User: The target is an esterase from Actinomycetes: MHAVALVLRLTAKPGSSTAARARARMRKPKGSGRPPAALCRRHDVSVRRVSGFDCWTVRPRGDAATRGAVYVHGGAYTSEIARQHWALIGSLADRGVRVEVPLYGLAPQHTYRAAYPLVIEVYRQLLERLPAGAVTLAGDSAGAGLALGVAGQLAAAALPQPRRIILVSPWLDLTLSGPDVRAVARRDPWLTPAGLVEIGRVWAGGDDPSDPRLSPLNGPLTGLAPVTVFIGTRDVFYPGVRRLRERAAAEGVPLDVTVCAGAVHVYPLTPTPEGRAAATRIVEDVSR
The starting design is an 84-residue minibinder: MLEELKEYFIRNGYKNPDYLKEVERNLERYYRFLLRFVEKNGENPSEEEMMDLLIGLGVVSYLQDKPISDEVLEKFFREYLAER

This is the structural model for those sequences.
Amino acid sequence: MHAVALVLRLTAKPGSSTAARARARMRKPKGSGRPPAALCRRHDVSVRRVSGFDCWTVRPRGDAATRGAVYVHGGAYTSEIARQHWALIGSLADRGVRVEVPLYGLAPQHTYRAAYPLVIEVYRQLLERLPAGAVTLAGDSAGAGLALGVAGQLAAAALPQPRRIILVSPWLDLTLSGPDVRAVARRDPWLTPAGLVEIGRVWAGGDDPSDPRLSPLNGPLTGLAPVTVFIGTRDVFYPGVRRLRERAAAEGVPLDVTVCAGAVHVYPLTPTPEGRAAATRIVEDVSR
Amino acid sequence: MLEELKEYFIRNGYKNPDYLKEVERNLERYYRFLLRFVEKNGENPSEEEMMDLLIGLGVVSYLQDKPISDEVLEKFFREYLAER
């Protein structure tokens, strides 16, 4: 992990270190969003339009899946799904999980106002095939924040909670205003609070970034499905996860948190021993 | 060395054969750059250090979906040696 951190500090961290650089990042062309050819050869992969956006389905061949997932990809709400997301999705499908992959609209062209109805509708459509007790809602980074925020809205949409919620390195507070964020930011080789706060403002679309739909750390946890979190200590989102844990304890809500010392942002998606171990646990949790 | 690096990425979850070809090509370029850098600067990292450096370059180029430039490789190796 040390060499990974050094390379990230030199190659990735400067590109979003300021609000101006974050705005430049948001103007970059978006990725294609297409799943890799190798994934399409291993599984039945299809796409449909939902609420004006593509939703991919990765379905294992053979018998009908008895477990399903809605996977909400990360990328700071401005970057399209990437190969590491598809790798985890493929691993879920390798274990017999049907995976719904909503490609929500990205900043700056879209805001959370488009993403919420899309993810809710994809979840609702998956429940037409599988009972809620067989479905996982999962995401990484920005997508984990969106997934948790959506889970908090399911009752208002007259939808049941899923079997579980799995959050990989979640962005729980768009404002990054918590007490330890500055200290952890000095150890984070990849993410910078200033850039993320600017993207979060754009994602909020003129609304208050501290709103629970945008910053689910500010919402109550009572009534949610069981939540599992994976987080590294060299991640600006680590303080938010600690606060989530404290709030869950205060509300009497179970929260399963795996903290990986020295690990970087989205370490479960990295091709490292730590990443493989975490990804294996995620796949086991979803497919059981 | 290059075979060991390839095995590292396969073992740690790489399943896309087209990406494995890309990783191998990138790692070969990074390794050759490291050898030239060592020769030019008179530094001799151990085989274990070279493995760790090349793994880190491979992981980050995977996450960024692009190869690391020679300019960045120069900075990376200089900064690594300064921290030793």
Where do they meet?

Expert: The site spans the target's largely nonpolar N-terminal helix, including V4, L6 and V7, the stretch from T270 to P273, and polar residues such as R83, Q84 and D94. Binder helix 3 lies in the middle, with helix 1 against the target's prolines and helix 4 along its N-terminal helix. All structures and binding outcomes here are computed, not measured. Each step changes the baseline, meaning the best design so far.

User: Describe what E79I does to predicted affinity.

Expert: Predicted affinity rises. In binder helix 4, E79 rests against target L6 and forms a salt bridge with target R9. Isoleucine keeps only L6, and binder E83 also loses its bridge to R9, but binder V72, F76 and Y80 gain contacts along the target helix. Nonpolar packing seems to outweigh the lost charge pairs. E79I joins the baseline.

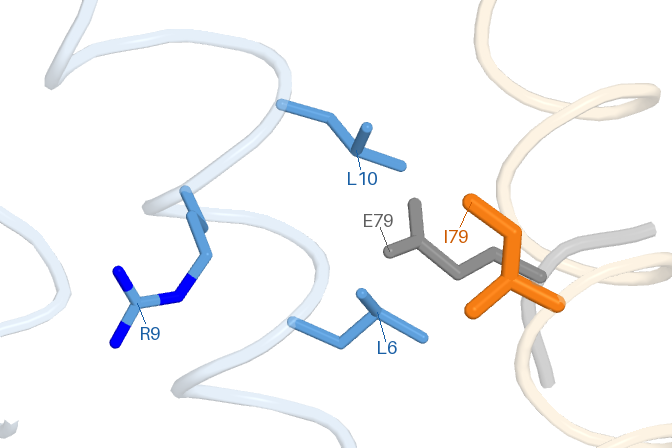
E79I beside target L6, R9 and L10, with the old side chain gray, the new one orange and target residues blue. Throughout, dashed lines are the polar contacts of just the one model drawn; the description keeps to bonds found in a majority of the models.

User: Does D65W leave binding unchanged?

Expert: No, predicted binding goes down. D65, in a binder loop, forms a salt bridge with target R83. Tryptophan lies against target A82 and R83 but cannot pair with the charge, which probably explains the loss. D65 stays.

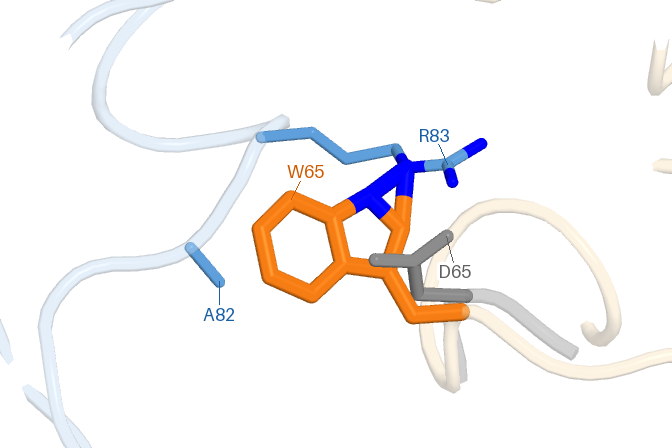
D65W with target A82 and R83.

User: How does the L63T variant compare with the baseline in affinity?

Expert: It is predicted to fall far short. L63, in binder helix 3, nestles against target Q84, W190 and T270. Threonine keeps W190 and makes a backbone hydrogen bond to Q84, but loses T270. The shorter, more polar side chain likely underfills this spot, so L63 stays.

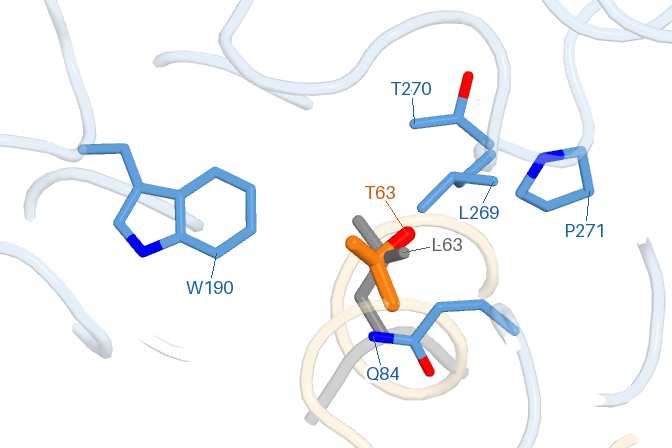
L63T among target Q84, W190, T270 and P271.

User: Assuming the Y80W variant were built, would it beat the baseline?

Expert: Probably not; they are predicted to be about even. Y80, in binder helix 4, touches target H2 and A3. Tryptophan finds no lasting contact, while binder I79 picks up target L10. The tyrosine's contacts appear to matter little, and the baseline stands.

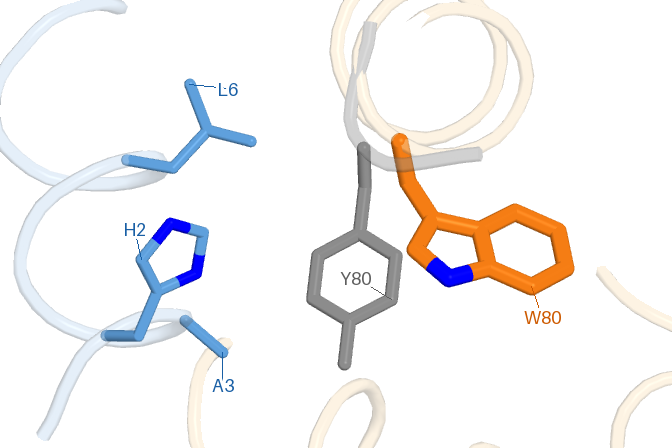
Y80W near target H2, A3 and L6.

User: Would you expect V60M to help the binder engage the target?

Expert: No, it is expected to hinder engagement severely. Both side chains reach from binder helix 3 to target V4, V7 and L8, but binder F9, L57 and L63 lose contact with target P271, V7 and W190, respectively. The longer methionine may wedge the surfaces apart. V60 stays.

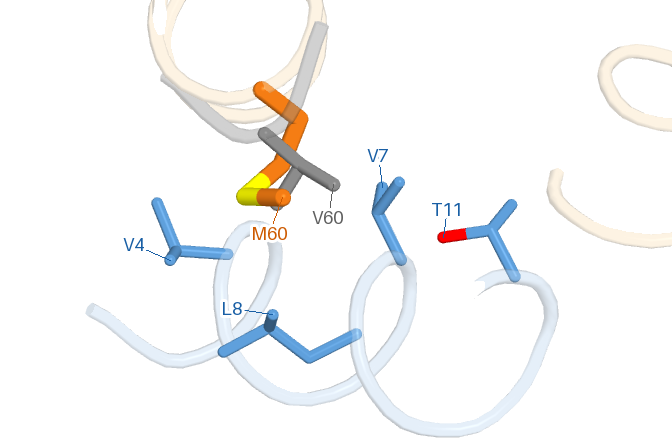
V60M against target V4, V7, L8 and T11.

User: What happens to predicted affinity with L53M?

Expert: It rises. Leucine and methionine alike only graze target A3 from binder helix 3, and binder F76 and Y80 lose contact with target L10 and H2, respectively. The contacts do not explain the gain. L53M is carried forward.

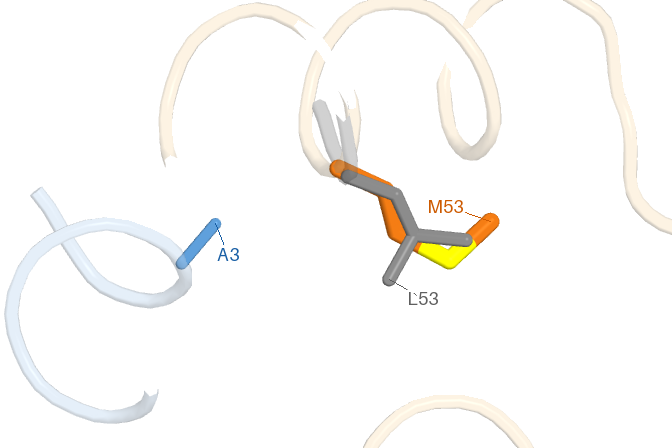
L53M beside target A3.

User: Is binding the same after G56K?

Expert: No, modelled binding drops sharply. G56, in binder helix 3, sits at the edge of contact with target A3, V4 and V7. Lysine presses on A3 and V4, probably crowding a narrow gap and bringing a charge against nonpolar surface. G56 stays.

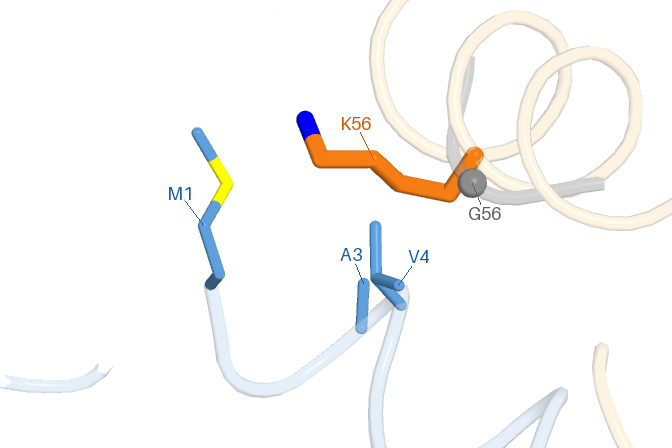
G56K with target M1, A3 and V4.

User: How does Y62L measure up to the baseline?

Expert: It matches it closely in predicted affinity. Y62, in binder helix 3, lies against target R83, Q84 and P271, which leucine only brushes. The ring's packing therefore seems dispensable, but the change is not kept.

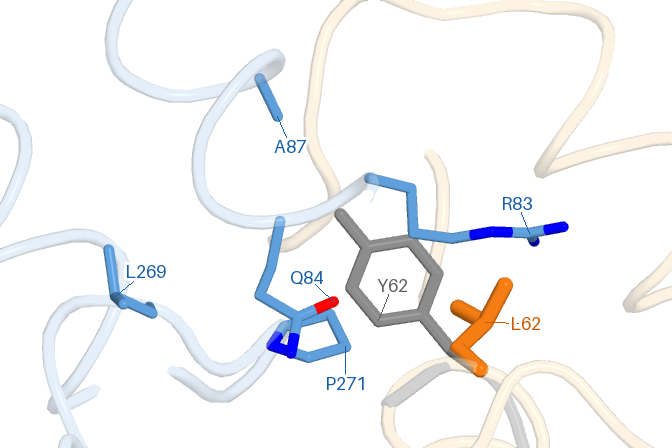
Y62L near target R83, Q84 and P271.

User: If the G56Y variant were made, would it outdo the baseline?

Expert: Probably not; it is predicted to fall far short. Tyrosine pushes against target A3 and V4, which glycine only skims. Since both a charged and an uncharged large residue fare badly here, bulk is the likely shared problem. Glycine remains.

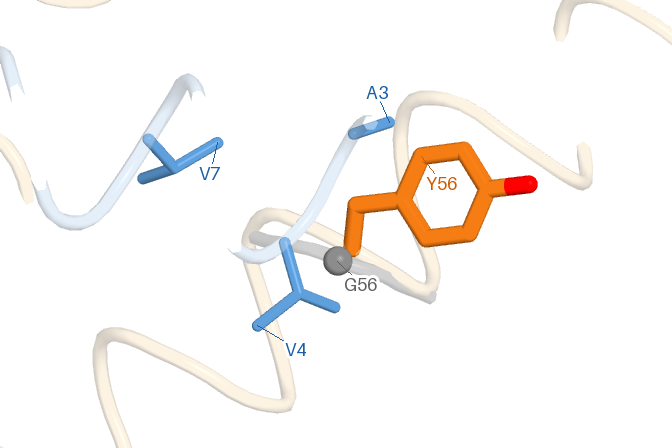
G56Y with target A3, V4 and V7.

User: Should I79M help engagement?

Expert: No, predicted engagement seems unaffected. Methionine keeps isoleucine's contact with target L6 and adds L10, while binder V72 loses target T11. Either nonpolar side chain appears to suit this part of helix 4. The baseline keeps I79.

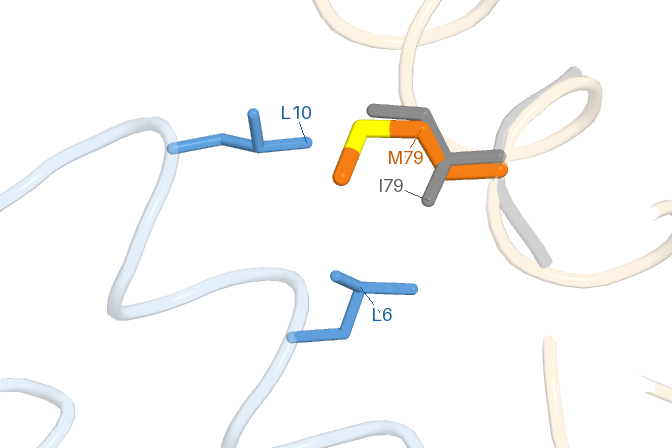
I79M beside target L6 and L10.

User: Describe the effect of F9G on predicted affinity.

Expert: It holds steady. F9, in binder helix 1, leans on target P271, whereas glycine has no stable contact. Binder Y14 gains target A279, which may compensate, though the contacts do not settle why losing a whole ring costs so little. F9 stays.

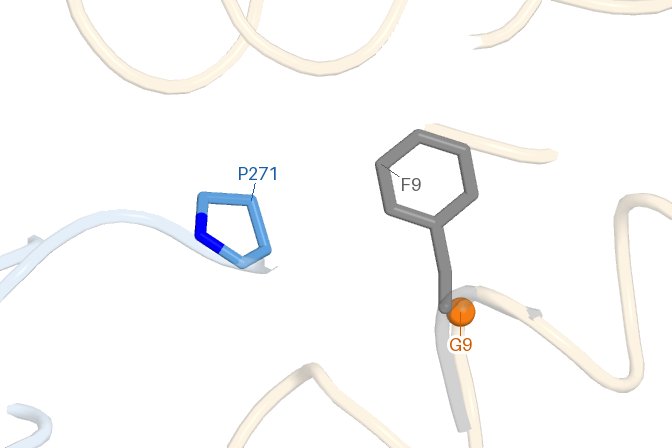
F9G beside target P271.

User: Does V59P leave binding as it is?

Expert: No, predicted binding falls steeply. V59, in binder helix 3, touches target V4, P271 and T272, linking two parts of the site. The variant cannot be placed reliably on the target, so its contacts are unknown. Proline lacks the backbone hydrogen bond donor a helix needs and may distort this one. V59 stays.

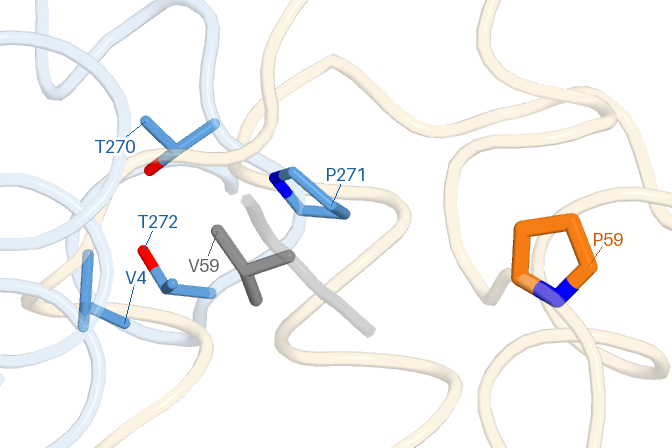
V59P laid onto the baseline's pose, with target V4, T270, P271 and T272.

User: Where does the M53Y variant stand against the baseline?

Expert: Its predicted affinity is far lower. Methionine grazes target A3, and tyrosine grazes A3 and L6. Contacts along binder helix 4 shift: K75, F76 and Y80 gain some, but V72 loses target L10 and T11, and F76 loses target A3. The rigid ring may displace that helix in a way leucine and methionine do not. M53 stays.

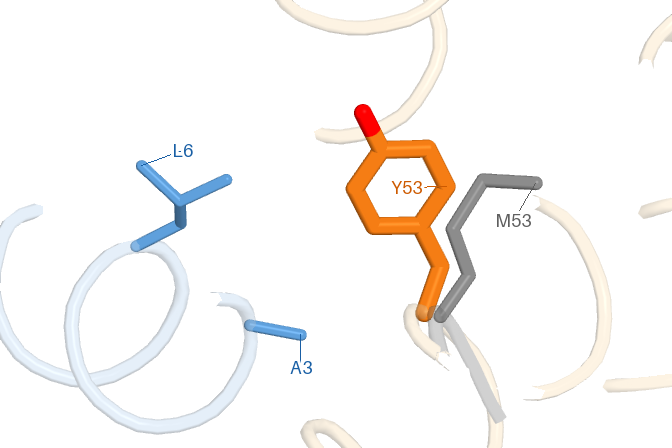
M53Y near target A3 and L6.

User: Supposing the Y14I variant were built, would it beat the baseline?

Expert: Most likely, yes, going by the prediction. In the current baseline, binder loop residue Y14 only brushes target R83. Isoleucine settles against target P271, and its compact nonpolar shape plausibly fits the proline ring better. Y14I joins the baseline.

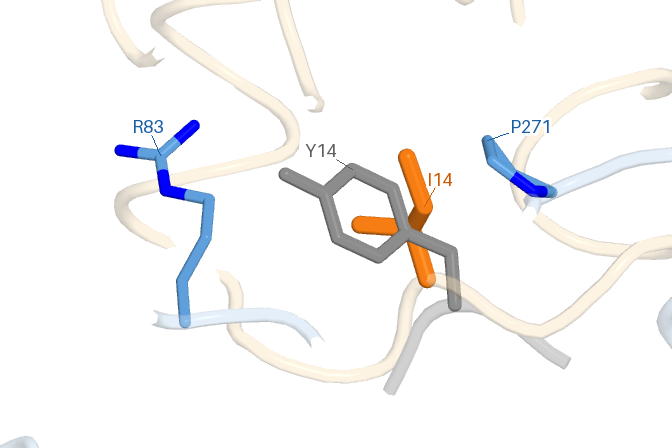
Y14I with target R83 and P271.

User: Would you expect V72T to help?

Expert: No, modelled engagement is about the same. Valine and threonine both meet target L10 from binder helix 4. Their shapes are similar, which may be enough here despite the added hydroxyl. V72 stays.

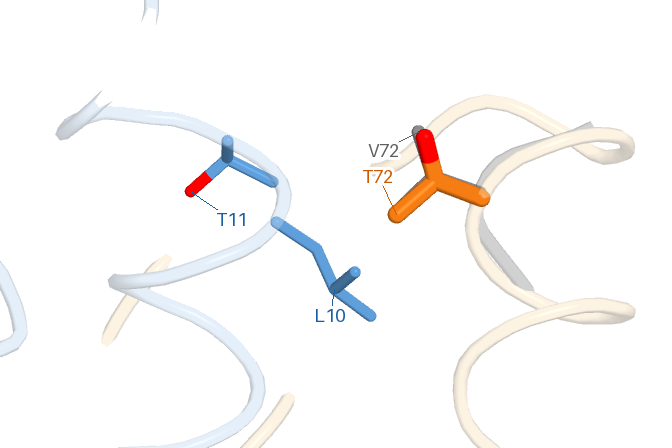
V72T beside target L10 and T11.

User: How does predicted affinity respond to K15S?

Expert: It holds steady. K15, in a binder loop, forms a salt bridge with target D94, while serine has no persistent partner. Binder R11 also loses its backbone hydrogen bond to target R276. Competition from water may limit what these polar links are worth. The baseline keeps K15.

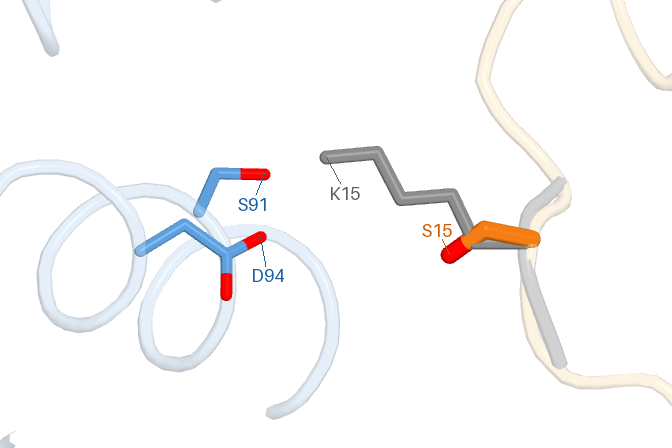
K15S near target S91 and D94.

User: Does F76A leave binding unchanged?

Expert: Yes, predicted binding is essentially unchanged. F76, in binder helix 4, covers target A3, L6, V7 and L10, while alanine hardly reaches L6 and L10. Binder K15, N16 and L63 gain contacts with target S91, A38 and W190, respectively, possibly offsetting the loss. F76 stays.

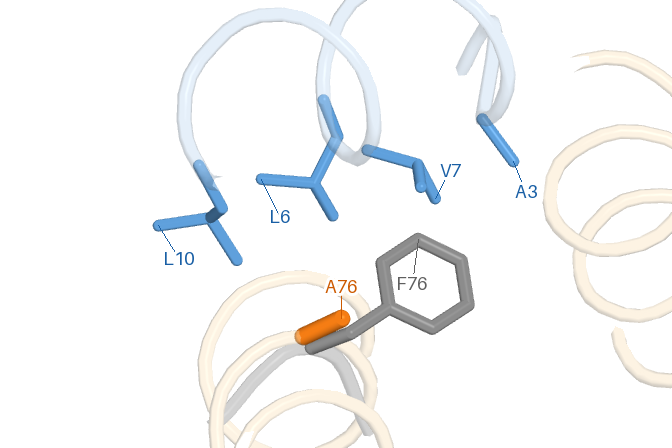
F76A against target A3, L6, V7 and L10.

User: Which design comes out best overall?

Expert: The one carrying E79I, L53M and Y14I, which is predicted to bind far better than the start, with a confidently modelled interface: MLEELKEYFIRNGIKNPDYLKEVERNLERYYRFLLRFVEKNGENPSEEEMMDMLIGLGVVSYLQDKPISDEVLEKFFRIYLAER

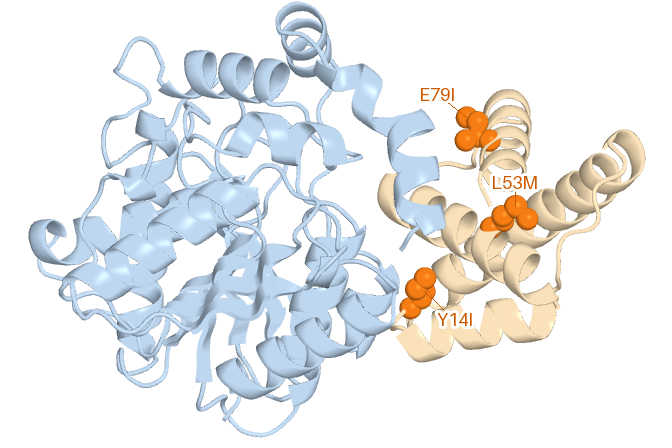
The final complex, with the target pale blue, the binder pale orange and the side chains from Y14I, L53M and E79I as orange spheres.

User: What does this target want from a binder?

Expert: The predictions favor a close, nonpolar fit centered on binder helix 3. That means glycine at 56, where the target helix comes near, valines at 59 and 60 against target V4 and its surroundings, and leucine at 63 by target Q84 and T270. Around this core, they favor methionine at 53, isoleucine at 14 against target P271, isoleucine or methionine at 79 against target L6, and aspartate at 65 to pair with target R83.

Binder positions 9, 15, 62, 72, 76 and 80 each tolerate the single change tried, so a visible contact is not necessarily an essential one. The predictions argue against large side chains at 56, proline at 59, a longer residue at 60, a short polar one at 63, tyrosine at 53, and trading the charge at 65 for aromatic bulk.